The target is a recombinase family protein from Dermacoccus, possibly a single domain of it.

Target sequence: MARPQVTTYGYARVSTDKQRASLDTQREALVSRGIEARHVYADVCSGAKKSRPEFDALVRAVDDGDVIVCSKIDRLGRTMFETMETVLDLAQRGVVVETDDMGVLDPHSAAGEAQINLMLAFAQFERRRLIERTNEGVARARAQGKKLGRPTKVTPSLRSAMIAAHESGMSISEIARLHGMSRDTVRRALSGSRPTP

Starting nanobody, numbered sequentially along the chain: QVQLVESGGGSVQPGESLRLSCQASGRAISDFAVAWYRQAPGKQRELVARIYNPRTIQYGDSAWGRFTISRDNTRNTVYLQMTSLNVEDTAVYYCNGVTSGFFGFYEAENYWGRGTQVTVSS

Predicted starting complex, target first:
């Protein structure tokens, strides 16, 4: 049964399956701080595999007054802004976050409240900068006379098929007819291909 | 200069009570999440209690129900009130304080006291 005191949870994460020894080290460090092993959540997040099922479960489990501990704050997100949004969401729910690099982010303290407010202001600033840079890129493309296009029809898998067909002796005209594309589209796909090792 | 200084250790008999103090200097105690750890000879250091704020307190298994951690901002001190002491509570007790860092500007700071001896013997 849940005790009247708060629950302290740990979170560990590595970016590849080859780093499982590092994950074990993170788990041991969390347990040595007094966190029960059953409250330590862990994910392996390879570059192609972006889900964090254990983290998602942890976010669902925490309640007002609980604590999440991890070794570095970047474990809580894939980018700085995702991390800040996660921390802000947890703070609004009354959850304390502690990391070795950032220390204690406590929404109930004056210092923690001030830090959370600064993070919010910074996140809003960065969102506005992203919007401004996107608009500048569109404006520059229009000034250069380039047509801002639809998403390309040539997917990586389609490009690979075109390359294979061309290497087996099919002409660009034949490939274009087979895939319902212009010869220029096929030619560009063949010249822009990026081989995978 | 920032320091955490423990006091209140000593020798007591089983069943007695003792209050440890951890006083901060150089910074307000409220800037820290403060923990008490202990280490008995030949054993690994273990968490006794940690206070983040009055609503968020963690106790180790050995302390649950017997010890109380509290913070007095006016005295700049965190206390560990220990009751129903037994011989297994004999250890050096250490105060640990962790501050908040700020993303991209400064790192969190981590401080340890020198420890205070608690001895429970008949």
């Amino acid at each position: 049964m849940a005790r009247p005191q708060v629950t302290t949870y740990g979170y560990a994460r590595v970016s590849t399956d080859k780093q499982r020894a590092s994950l074990d080290t993170q788990r041991e460090a969390l347990v040595s701080r007094g966190i029960e092993a059953r409250h330590v959540y862990a994910d392996v997040c390879s570059g192609a595999k972006k889900s964090r099922p254990e983290f998602d479960a942890l976010v669902r489990a925490v309640d007002d007054g609980d604590v999440i501990v991890c070794s570095k704050i970047d474990r809580l997100g894939r980018t700085m802004f995702e991390t800040m949004e996660t921390v802000l969401d947890l703070a609004q729910r009354g959850v304390v976050v502690e990391t070795d690099d950032m220390g204690v982010l406590d929404p109930h303290s004056a210092a923690g409240e001030a830090q959370i407010n600064l993070m919010l202001a910074f996140a809003q600033f960065e969102r506005r900068r992203l919007i401004e840079r996107t608009n500048e890129g569109v404006a520059r493309a229009r000034a250069q006379g380039k047509k801002l296009g639809r998403p390309t029809k040539v997917t990586p898998s389609l490009r690979s098929a075109m390359i294979a067909a061309h290497e087996s002796g099919m002409s660009i005209s034949e490939i274009a007819r087979l895939h319902g594309m212009s010869r220029d589209t096929v030619r560009r796909a063949l010249s822009g291909s990026r081989p995978t090792p | 200069q920032v320091q955490l200084v423990e006091s209140g250790g000593g020798s007591v008999q089983p069943g007695e009570s003792l209050r440890l103090s951890c006083q901060a200097s150089g910074r307000a105690i409220s800037d820290f999440a403060v923990a008490w750890y202990r280490q008995a000879p030949g054993k690994q250091r273990e968490l006794v209690a940690r206070i983040y704020n009055p609503r968020t307190i963690q106790y180790g298994d050995s302390a649950w129900g017997r010890f109380t951690i509290s913070r007095d901002n006016t005295r700049n001190t965190v206390y560990l009130q220990m009751t129903s002491l037994n011989v297994e509570d004999t250890a050096v007790y250490y105060c640990n304080g962790v501050t908040s860092g700020f993303f991209g500007f400064y790192e969190a700071e981590n401080y340890w006291g020198r420890g205070t001896q608690v001895t429970v013997s008949s």

All structures and outcomes here are computed predictions, untested by experiment.

In round 1, with arginine in place of Val98 and lysine in place of Phe103, both in CDR3, the binder is predicted to outperform the starting design. Val98 only grazes the target, whereas arginine forms a salt bridge with target Glu98, despite nearby target Arg33. Lysine gives up the phenylalanine's packing against target Ile73, Met80 and Met102, so the new charge pair plausibly outweighs a hydrophobic loss. This variant becomes the working design.

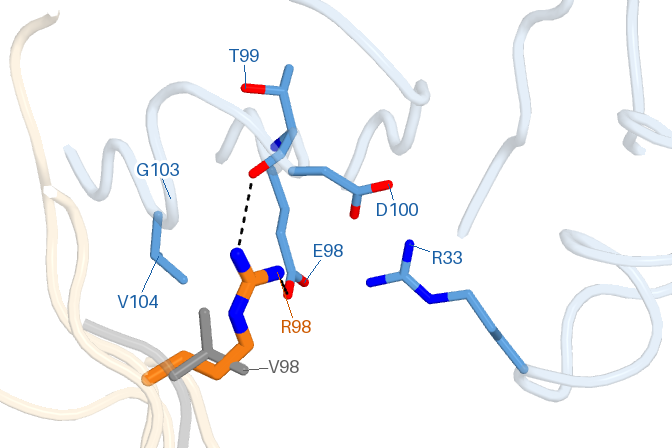
Arginine (orange) in place of Val98 (gray), with target residues including Arg33 and Glu98 in blue. Each close-up shows one of several predicted models, with close polar atoms joined by dashes; the discussion ignores those that don't recur across predictions.

Round 2 sets asparagine in place of Ser100 and glutamine in place of Glu109 against the working design, and predicted binding is indistinguishable. Reaching further than serine, asparagine hydrogen-bonds to target Gln115 and the backbone of target Ala111, without evident benefit. Binder position 109 has no lasting contact either way. Neither edit is kept.

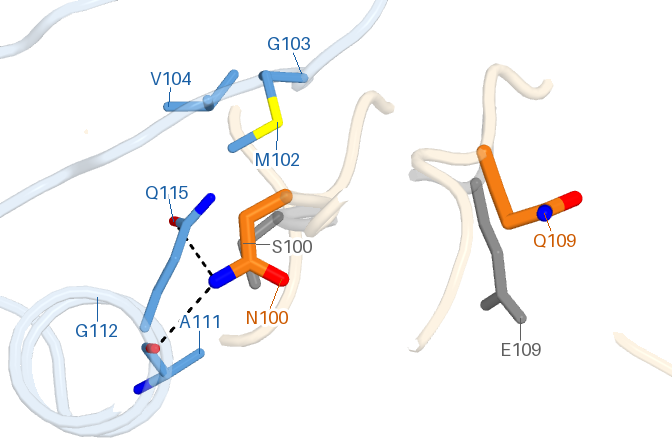
Asparagine in place of Ser100 and glutamine in place of Glu109, with target Ala111 and Gln115.

As for round 3, with glutamate in place of Pro54 and phenylalanine in place of Lys103, the binder is expected to bind worse. The restored ring nestles among target Met80, Met84, Met102 and Met119, and position 54 stays clear of the target, so contacts do not explain the loss. Removing proline may loosen CDR2. Both edits are dropped.

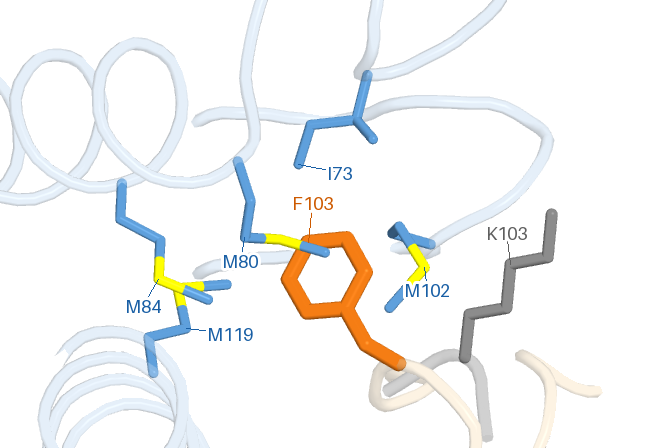
Phenylalanine in place of Lys103, with target Met80, Met84, Met102 and Met119.

Round 4 examines glycine in place of Tyr52 and proline in place of Tyr106, and the computed result is a large loss of binding. No reliable bound arrangement emerges. Tyr52 ordinarily covers target Val67, Val96 and Val104 while hydrogen-bonding to target Glu98, and Tyr106 rests on target Leu118. Losing either ring, or altering backbone flexibility, could be responsible. The working design stands.

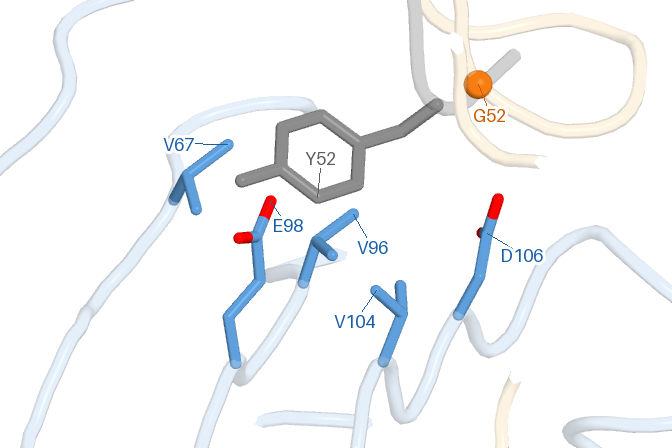
Glycine in place of Tyr52, with target Val67, Val96, Glu98 and Val104.

In round 5, the modelled interface after placing aspartate in place of Tyr59 and tyrosine in place of Thr99 is much less stable. The binder shifts, losing the backbone hydrogen bonding between position 99 and target Val104, and between its Gly101 and target Gln115. Aspartate only brushes target Arg3, against which Tyr59 packs. A bulky ring at 99 may disrupt the backbone pairing, and the pair is discarded.

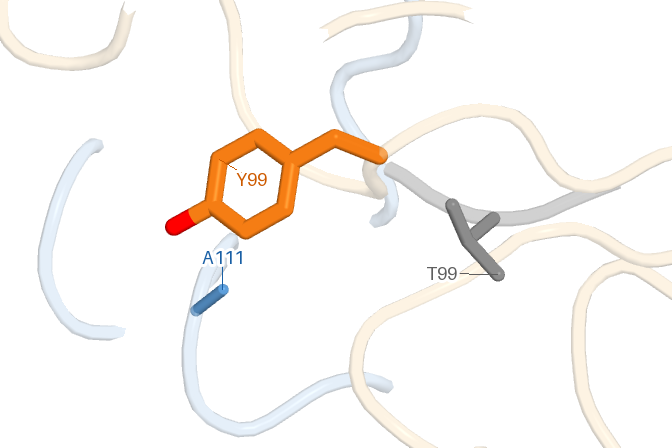
Tyrosine in place of Thr99, with target Ala111.

In round 6, with isoleucine in place of Thr56 and tryptophan in place of Phe105, the binder is predicted to underperform the working design badly. Its position on the target becomes uncertain. Isoleucine cannot reproduce the threonine hydroxyl's hydrogen bond to the backbone of target Gly65, and tryptophan may be too large where Phe105 meets target Phe122. Neither is retained.

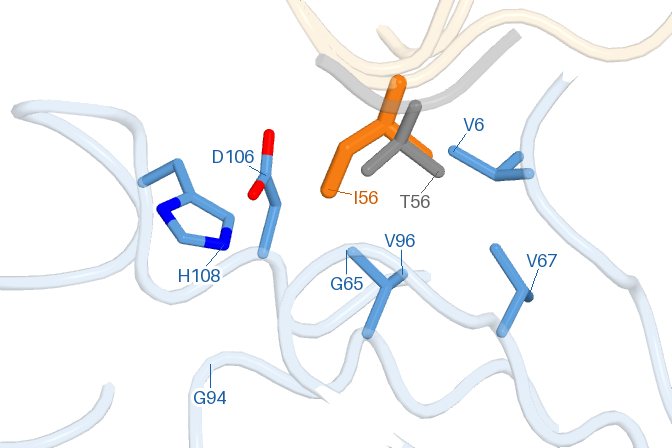
Isoleucine in place of Thr56, with target Gly65, Val67 and Val96.

Round 7 compares alanine in place of Arg98 and valine in place of Tyr106 with the working design, and predicted binding is inferior. Alanine forfeits the salt bridge to target Glu98 and a hydrogen bond to the backbone of target Thr99, while valine loses touch with target Leu118. The result fits a useful role for the arginine, though it does not isolate one. Both edits are set aside.

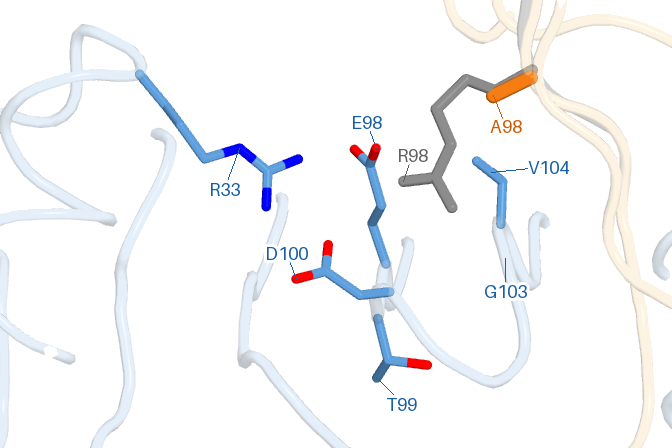
Alanine in place of Arg98, with target Arg33, Glu98 and Thr99.

As for round 8, with leucine in place of Arg55 and aspartate in place of Gly101, the binder is expected to bind less well. Leucine cannot form the salt bridge to target Asp64. Aspartate loses the glycine's backbone hydrogen bonds to target Met102 and Gln115, and neighboring contacts also lapse, suggesting little room for a side chain there. The working design is unchanged.

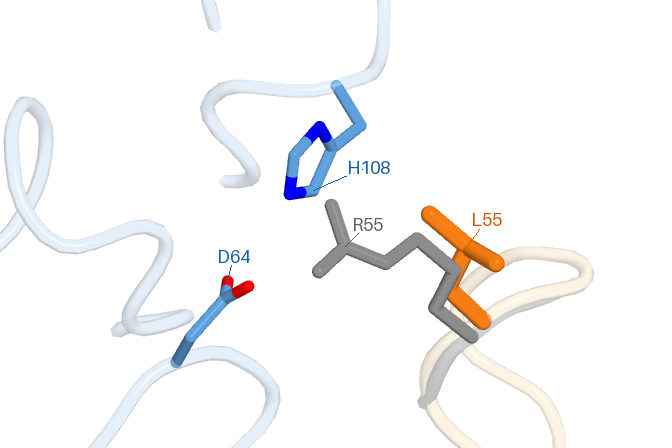
Leucine in place of Arg55, with target Asp64 and His108.

Round 9 examines tyrosine in place of Ile57 and arginine in place of Tyr59, and the result is a predicted loss of binding. The new tyrosine takes over packing against target Arg3, while arginine finds no stable partner, perhaps because like charges repel. Binder Thr56 also slips off target Val96. Neither edit goes forward.

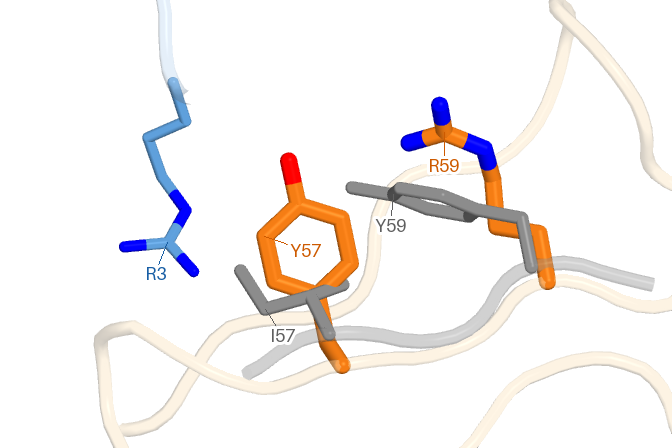
Tyrosine in place of Ile57 and arginine in place of Tyr59, with target Arg3.

In round 10, the modelled interface with arginine in place of Ser100 and methionine in place of Phe102 is far less stable. The complex cannot be placed with confidence. Phe102 normally lies against target Met84, Met102, Leu118, Met119 and Phe122, where a flexible methionine may substitute poorly for a flat ring. Arginine may also crowd the space around the small serine. Both are dropped.

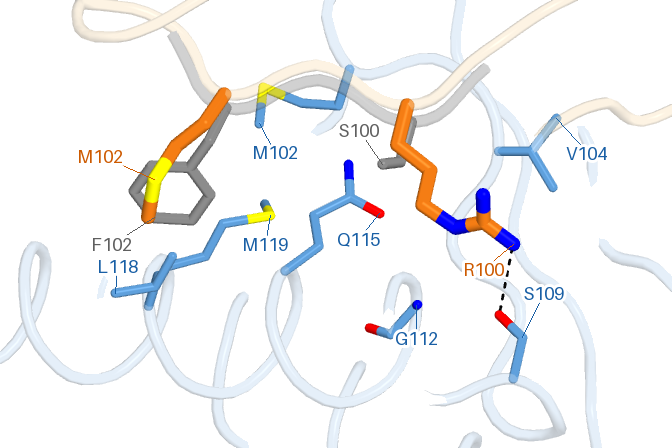
Arginine in place of Ser100 and methionine in place of Phe102, with target Met102, Gln115, Leu118 and Met119.

In round 11, with asparagine in place of Arg50 and phenylalanine in place of Lys103, the binder is predicted to outperform the working design. The ring packs against target Met80, Met102 and Met119, and binder Ser100 gains hydrogen bonds to target Gln115 and the backbone of target Val104. Asparagine makes no persistent contact but removes a positive charge near target Arg33. Since the same phenylalanine accompanies a loss in round 3, its partner edit appears to matter. This becomes the working design.

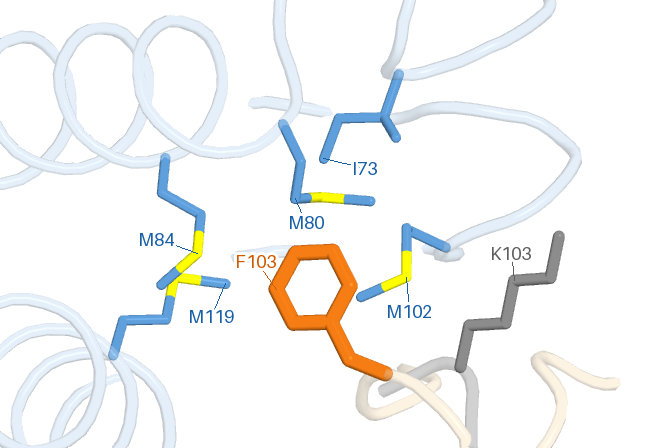
Phenylalanine in place of Lys103, with target Ile73, Met80, Met102 and Met119.

Round 12 sets valine in place of Gln58 and tryptophan in place of Ala108 against the working design, and computed binding is inferior. Tryptophan spreads over target Asp100 through Gly103, well beyond the alanine's contact with target Met102. Valine, however, loses the glutamine's hydrogen bond to the backbone of target Gly34 and most of its contact with target Thr8, a cost the added surface may not repay. Neither is kept.

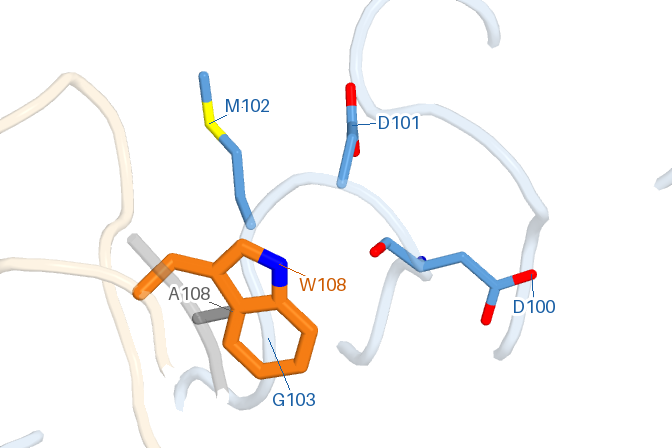
Tryptophan in place of Ala108, with target Asp100, Asp101, Met102 and Gly103.

As for round 13, with asparagine in place of Ser100 and valine in place of Tyr106, the binder is expected to bind better. Asparagine keeps the serine's hydrogen bonds and adds packing on target Val104, while binder Phe103 reaches target Ile73. Position 106 now makes no lasting contact as either residue. Both edits appeared earlier without a gain, so the benefit may depend on their combination or on the round 11 changes. They join the working design.

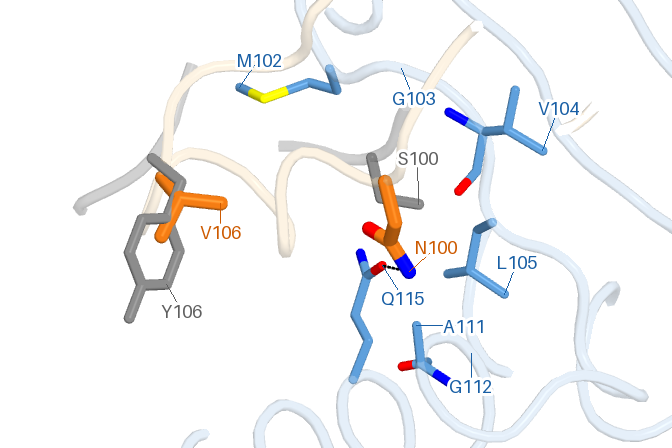
Asparagine in place of Ser100 and valine in place of Tyr106, with target Val104, Ala111 and Gln115.

Round 14 examines asparagine in place of both Gln58 and Arg98, and the result is a large predicted loss of binding. At 58, the shorter amide scarcely reaches target Thr8 and Gly34. At 98, a neutral hydrogen bond replaces the salt bridge to target Glu98. Reach and charge may both matter, and the working design stands.

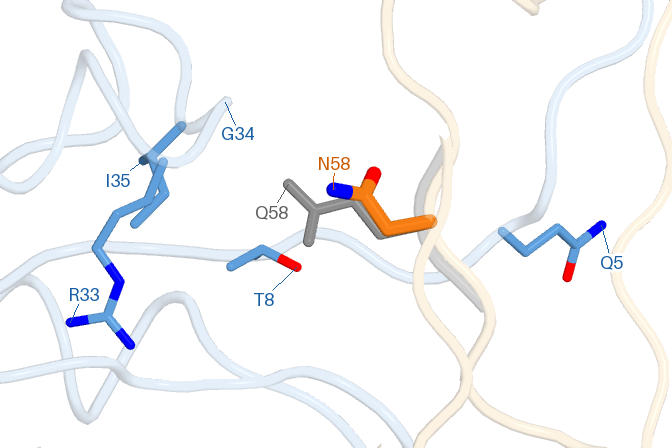
Asparagine in place of Gln58, with target Thr8 and Gly34.

In round 15, the modelled interface with arginine in place of Asn53 and lysine in place of Tyr59 is much less stable. Arginine turns the hydrogen bond with target Asp106 into a salt bridge and hydrogen-bonds to target His108, while position 59 has no steady contact before or after. Although binder Phe103 leaves target Ile73, the contacts do not explain so large a drop. Both edits are discarded.

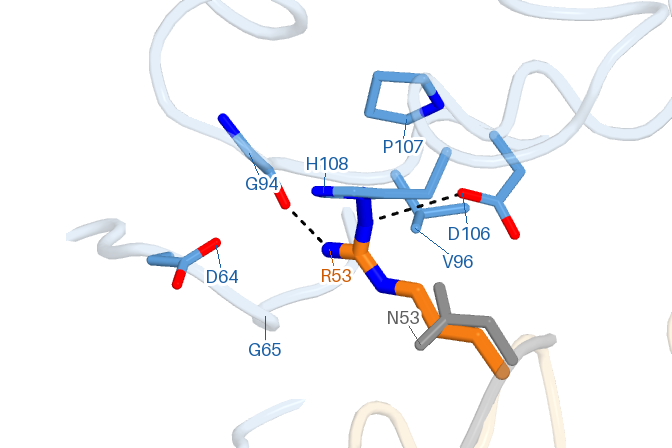
Arginine in place of Asn53, with target Asp106 and His108.

The best design comes from round 13 and differs from the start by Asn50, Arg98, Asn100 and Val106. Its interface is confidently modelled, and it is predicted to bind far better than the starting nanobody.

Final sequence: QVQLVESGGGSVQPGESLRLSCQASGRAISDFAVAWYRQAPGKQRELVANIYNPRTIQYGDSAWGRFTISRDNTRNTVYLQMTSLNVEDTAVYYCNGRTNGFFGFVEAENYWGRGTQVTVSS

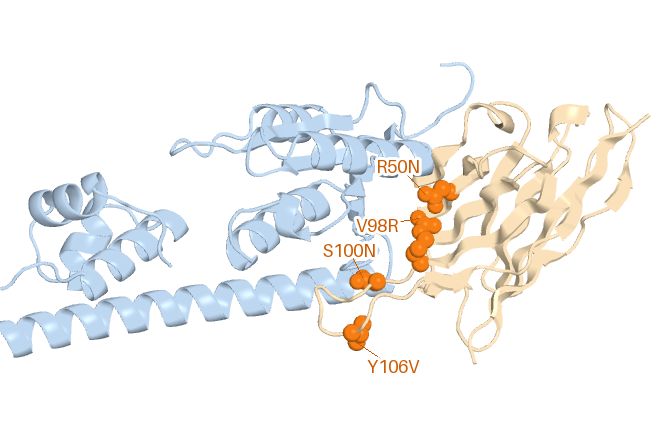
The final complex, with the target pale blue, the binder pale orange and side chains that differ from the start as orange spheres.

Because edits come in pairs, individual preferences remain inferences. In CDR3, the predictions favor arginine at 98 to pair with target Glu98, and threonine and glycine at 99 and 101 for backbone pairing with target Val104 and Met102. They favor a compact polar residue at 100 beside target Gln115, with phenylalanines at 102, against the helix bearing that glutamine, and at 103, in the target's methionine-rich patch.

Around CDR2, they favor a neutral residue at 50, Tyr52 over the target's valines, Asn53 at target Asp106, and Arg55 at target Asp64. Binder Thr56 and Gln58 supply polar groups that reach the target backbone. Changes to avoid include bulk at 99 to 101, shorter side chains at 58 or 98, charge at 59, and removal of the ring at 52 or 102. Extra contacts alone do not ensure better predicted binding.